The target is a MoaD/ThiS family protein from Anaerolineae.

Target sequence: MNVNIEFTGVSRVLTGQPGCSLTLNPGDTIREVIIALGKQYPALIGDIITKDGKNLVATNVFSLNGKKILHESDLQFQPADGDKLILLSLLAGG

Starting binder sequence: MSYKERVVYFLRLIMKDPTLENLRRAYAFYTEAAKTDELSEEQKEQIRMFLIILAEDIEEAEAAQ

This is the structural model for those sequences.
């Protein structure tokens, strides 16, 4: 199963890429996506992904296919093959 | 609260408690935030992208009532 990640804002700068494709196991959830991103892109840890590697820092959110904001209870949601997760950073720095 | 504190507050609010009322409150705030001189153009562009998606969430929640 493949899920496509689009990086925007700070996450695009930190990863140096506009996006990536993740290969997930059947039954993997949004939490496993976060874990995989932190492992593949350690630069995301701290600013985008929490130090434990399992959550987004509060100013960051995924959207699903540009149609839905994933909230905290959606961490157990299982994405479908070909889903697109857009990582948005509502940066509070300023 | 400062503008940046309110950005964090409303995102946390809807991430933990996405009721229709809270989604509408966040939408109103972020609509104003996209117009401010207190945020960078990059930050405002992220907010505009977020608003498009938040509007879809609100429409879905309204339809589910």
């Amino acid at each position: 199963m493949n899920v496509n990640i689009e990086f925007t804002g700070v996450s695009r700068v930190l990863t140096g890429q506009p996006g990536c494709s993740l290969t997930l196991n059947p039954g993997d959830t949004i939490r496993e996506v976060i874990i995989a991103l932190g492992k593949q892109y350690p630069a995301l840890i701290g600013d985008i992904i929490t130090k434990d590697g399992k959550n987004l820092v509060a100013t960051n959110v995924f959207s699903l296919n540009g149609k839905k904001i994933l909230h905290e209870s959606d961490l157990q949601f299982q994405p479908a093959d070909g889903d697109k997760l857009i990582l948005l950073s509502l940066l509070a720095g300023g | 609260m400062s503008y940046k504190e309110r950005v964090v507050y409303f995102l946390r609010l809807i991430m933990k408690d996405p009721t229709l009322e809270n989604l509408r409150r966040a939408y109103a705030f972020y609509t104003e935030a996209a117009k401010t001189d207190e945020l960078s153009e990059e930050q405002k562009e992220q907010i505009r992208m977020f608003l498009i998606i938040l509007a879809e969430d609100i429409e879905e929640a309204e339809a589910a009532q």

Every structure and binding outcome described here is a computational prediction, not a measurement.

Does binding go up, go down or stay flat after mutating the binder from V to I at position 8? Flat, by prediction. In helix 1, valine only grazes target T59, while the larger isoleucine rests against T59 and L91. The added contact brings no clear benefit, so the starting design remains the current lead.

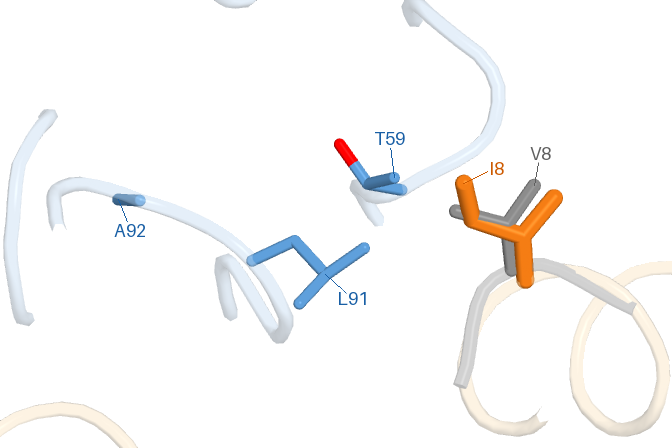
V to I at position 8 beside target T59, L91 and A92, with the old side chain gray, the new one orange and target residues blue. Each close-up shows one of several predicted models, with close polar atoms joined by dashes; the discussion ignores those that don't recur across predictions.

What happens to target engagement with Q to R at position 43, Q to Y at 46 and I to W at 53? Probably no change. Along helix 3, R43 shifts a backbone hydrogen bond from target L91 to A92, Y46 trades bonds to target T8 and S89 for one to G9, and W53 leaves target K67 and K68 for I86 and L88. Binder K4 gains a bond to target G94, while binder M49 loses target L88. Gains and losses may cancel, and the mutant is dropped.

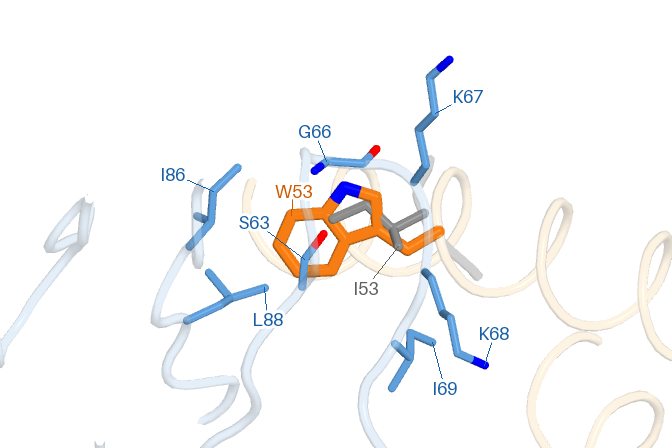
I to W at position 53, with target S63, I69, I86 and L88.

True or false: I to V at position 14 weakens binding? False; predicted binding barely shifts. This helix 1 residue goes from brushing target H71 to hydrogen bonding with it through the binder's backbone. The current lead stays.

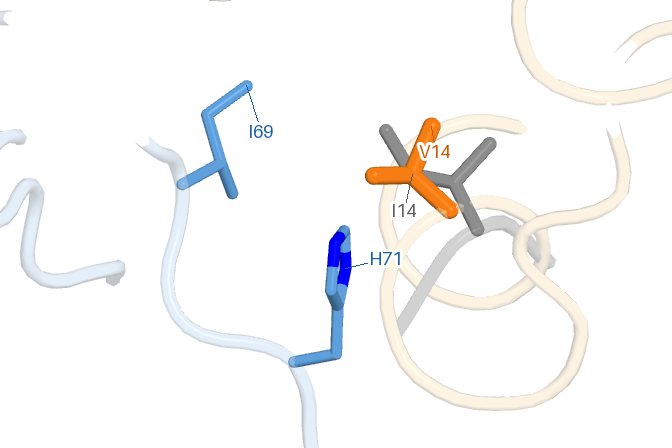
I to V at position 14, near target I69 and H71.

Could L to K at position 11, F to L at 50 and I to L at 53 cost the binder some grip? Yes, the predicted grip loosens, and the mutant is set aside. In the current lead, L11 on helix 1 meets target T59 and L90. On helix 3, F50 lies against target V61, I69, L88 and L90, and I53 against target S63 and G66 through I69. The mutant cannot be placed reliably. A new charge and a lost ring may suit this largely nonpolar surface poorly, but no single mutation can be blamed.

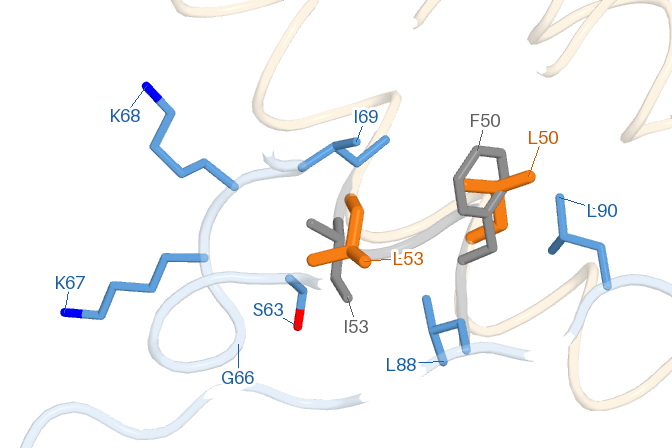
I to L at position 53 and F to L at 50, with target S63, I69, L88 and L90.

Up, down or flat: where does binding go with L to R at position 11 alone? Sharply down, in the prediction, so leucine stays. No dependable bound arrangement emerges. Leucine's fit against target T59 and L90 suggests a sheltered spot where a charge is costly, consistent with the earlier lysine mutant.

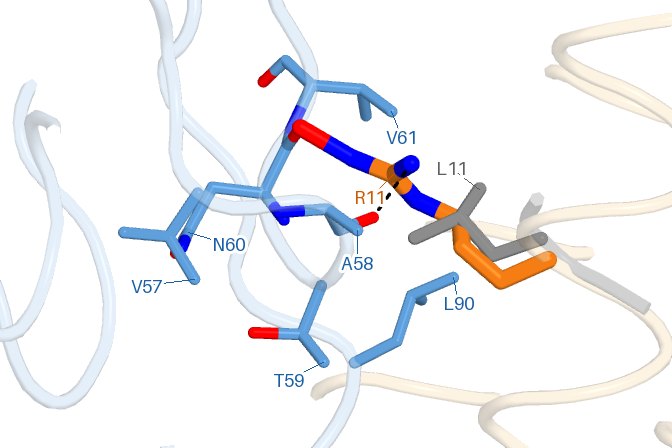
L to R at position 11, among target T59, N60, V61 and L90.

What follows for engagement from L to R at position 54? Probably much weaker engagement, and the mutation is discarded. L54 on helix 3 only skims target I69, and arginine's contacts are uncertain, so the interface does not explain the size of the loss. Leucine may help support the binder's own fold.

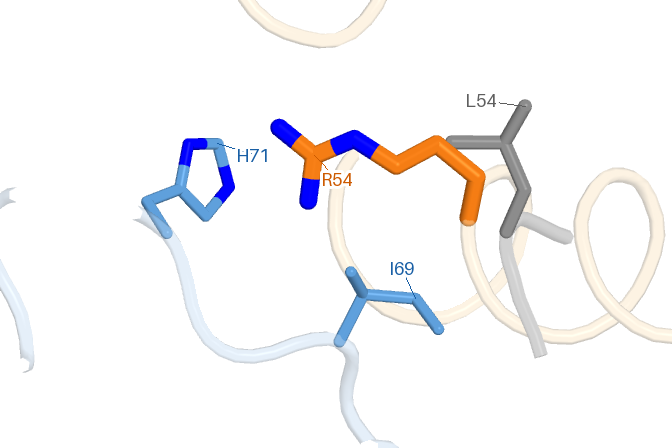
L to R at position 54, near target I69 and H71.

True or false: combining F to H at position 50, L to A at 54 and D to E at 57 weakens binding? True, it is predicted to become far weaker, and the current lead stands. Beforehand, F50 covers the target's hydrophobic patch, L54 grazes target I69, and D57 hydrogen bonds to that residue's backbone. The mutant has no trustworthy placement. Stripping nonpolar bulk from helix 3 is a plausible cause, though the mutations are not separated here.

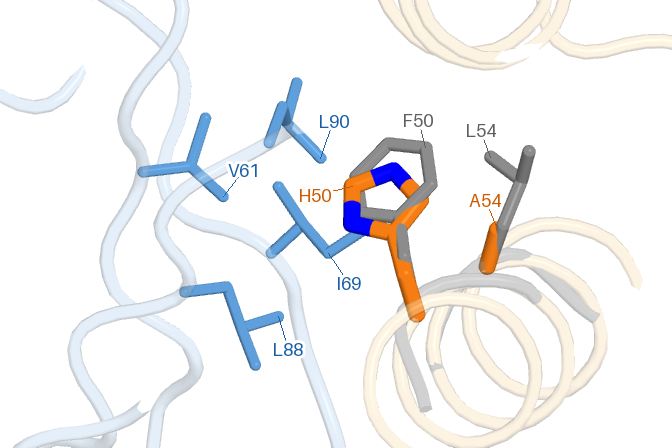
F to H at position 50 and L to A at 54, facing target V61, I69, L88 and L90.

Might P to Q at position 18, Q to R at 46 and F to Y at 50 loosen the grip? Yes, the modelled grip loosens greatly, and none is kept. In the current lead, loop residue P18 touches target H71, Q46 hydrogen bonds to target T8 and the S89 backbone, and F50 sits among nonpolar side chains. The new contacts are unresolved. A floppier loop, lost hydrogen bonds or a buried hydroxyl could each contribute.

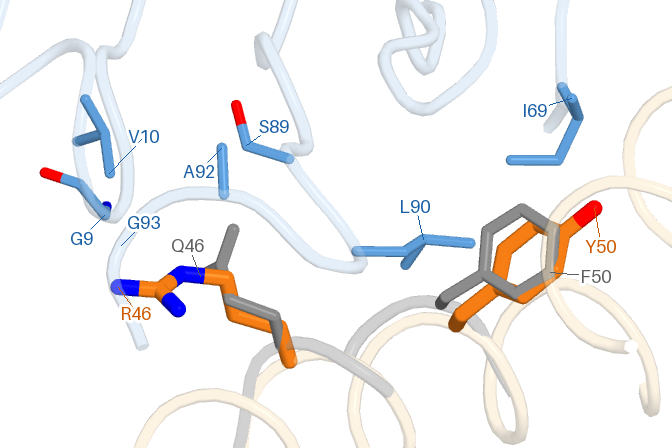
Q to R at position 46 and F to Y at 50, with target G9, I69, S89 and L90.

Is binding up, down or flat after Q to H at position 43? Flat, as computed. Glutamine hydrogen bonds to the backbone of target L91, while histidine bonds to the backbones of L90, L91 and A92 and leans on the last two. A richer network need not bind better, perhaps because those groups must give up water. The current lead is unchanged.

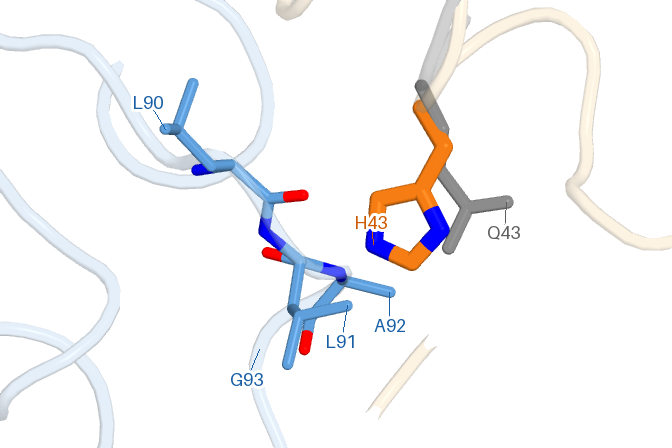
Q to H at position 43, alongside target L90 through G93.

How does Q to N at position 46 affect engagement? Probably very little. The shorter amide keeps the hydrogen bond to the target's S89 backbone but loses target T8, suggesting that the T8 bond is dispensable. Glutamine is retained.

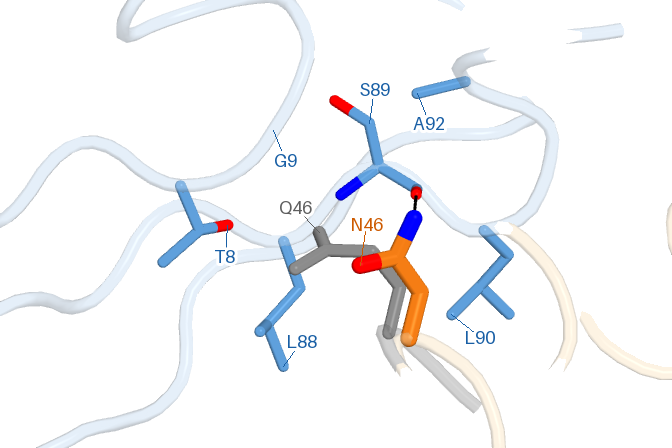
Q to N at position 46, near target T8, G9 and S89.

True or false: D to E at position 57, on its own, makes a weaker binder? False, it makes a stronger one by prediction, and this mutant becomes the current lead. Longer by one carbon, glutamate keeps the bond to the target's I69 backbone and also reaches target H71, touching it and forming a hydrogen bond. That reach likely explains the gain, even as binder I53 loses target K67. The earlier loss in a mutant containing E57 therefore probably stems from positions 50 or 54.

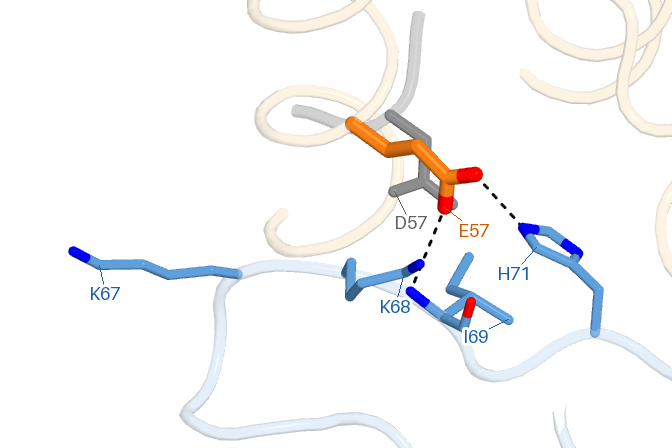
D to E at position 57, with target K67, K68, I69 and H71.

Could Q to S at position 43 cost some grip? No, the predicted grip tightens, and serine joins the current lead. In the design carrying E57, Q43 only brushes the target's tail, L91 through G94. Serine hydrogen bonds to the backbone of target A92, and binder Q46 and I47 now meet target L90. A small side chain may let the tail settle closer to helix 3.

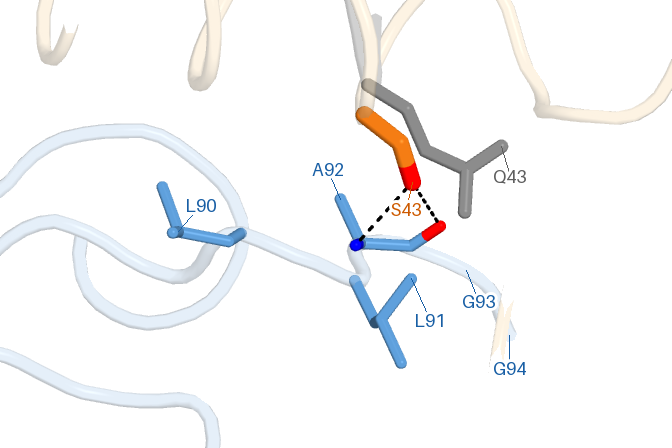
Q to S at position 43, beside target L90 through G94.

Does binding rise, fall or hold with I to L at position 53 alone? It is predicted to rise, and the mutation is carried forward. Leucine keeps target S63, G66 and I69 and exchanges K68 for K67. Meanwhile, binder M15 loses target L70, binder M49 loses target T8, and binder E57 loses its bond to target I69. These contacts do not readily explain the gain; leucine's greater preference for helices may help.

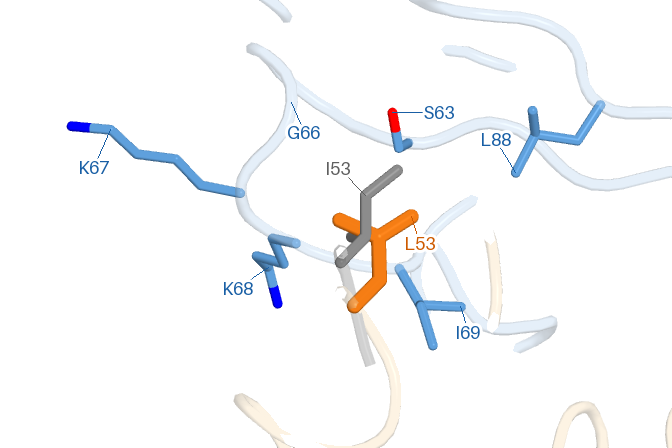
I to L at position 53, against target S63 and G66 through I69.

What is the consequence for engagement of K to R at position 4, I to V at 14 and M to E at 49? Probably stronger engagement, and all three enter the current lead. R4 on helix 1 still touches target L91, and E49 on helix 3 still touches target L88. V14 keeps the backbone bond to target H71 that I14 now makes and adds contact with target I69, while binder L11 gains target N60 and V61. No one mutation earns the credit, and V14 alone was neutral in the starting design.

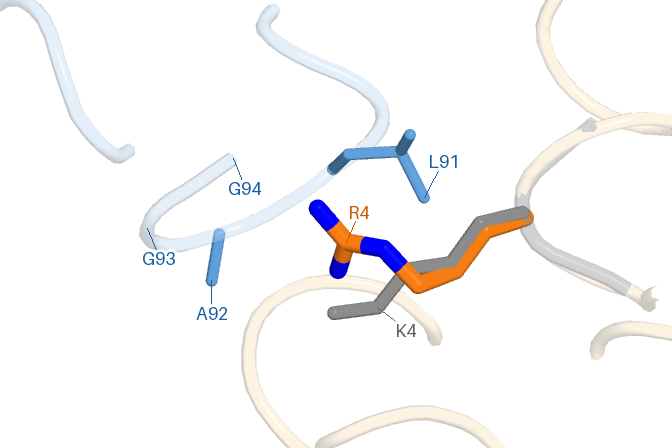
K to R at position 4, near target L91 through G94.

True or false: E to N at position 56 weakens binding? False; computed binding hardly moves, and the mutation is not kept. Either side chain on helix 3 barely reaches target K67, so the charge seems to matter little. Binder K16 also stops nestling against target E72, without evident cost.

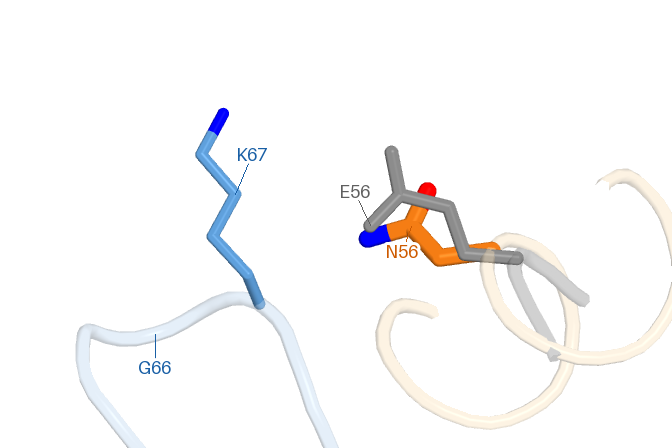
E to N at position 56, near target G66 and K67.

Could K to R at position 16 reduce the binder's grip? No, the expected grip stays as before, and lysine remains. Both residues form a salt bridge from helix 1 to target E72, although arginine lacks lysine's close packing. Either positive charge appears to serve.

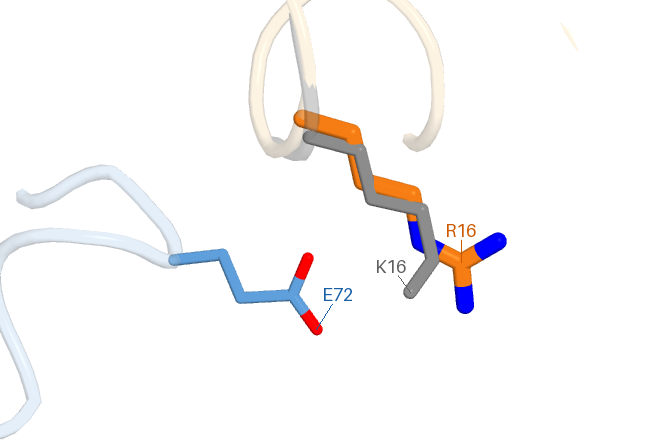
K to R at position 16, facing target E72.

Which design is best overall? It carries R4, V14, S43, E49, L53 and E57, and is predicted to bind far better than the start, with a confidently modelled interface.

Final binder sequence: MSYRERVVYFLRLVMKDPTLENLRRAYAFYTEAAKTDELSEESKEQIREFLILLAEEIEEAEAAQ

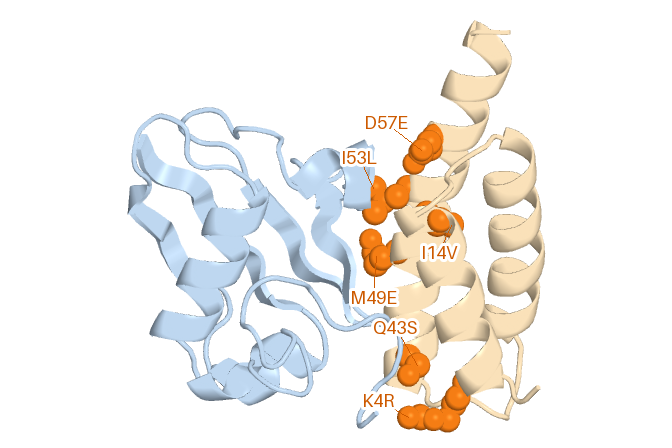
The final complex, with the target pale blue, the binder pale orange and side chains that differ from the start as orange spheres.

What does this target want from a binder? The predictions favor a hydrophobic center, with binder L11, M15, Y30, I47, F50 and L53 covering the surface around target V61, I69, L88 and L90. Leucine is preferred to isoleucine at 53, and is worth keeping at 54 despite its modest contact.

Around that center, they favor polar side chains of suitable length: a small serine at 43 for the target's A92 backbone, an amide at 46 for its S89 backbone, and glutamate at 57 to reach its H71. Lysine or arginine at 16 pairs with target E72, while the binder's backbone at 14 and 15 bonds to target H71 and E72.

They argue against arginine at 11 or 54, and for caution in replacing F50, since every mutant lacking it fares worse, though always alongside other mutations. Extra bulk at 8 or 43 adds contacts without a predicted reward.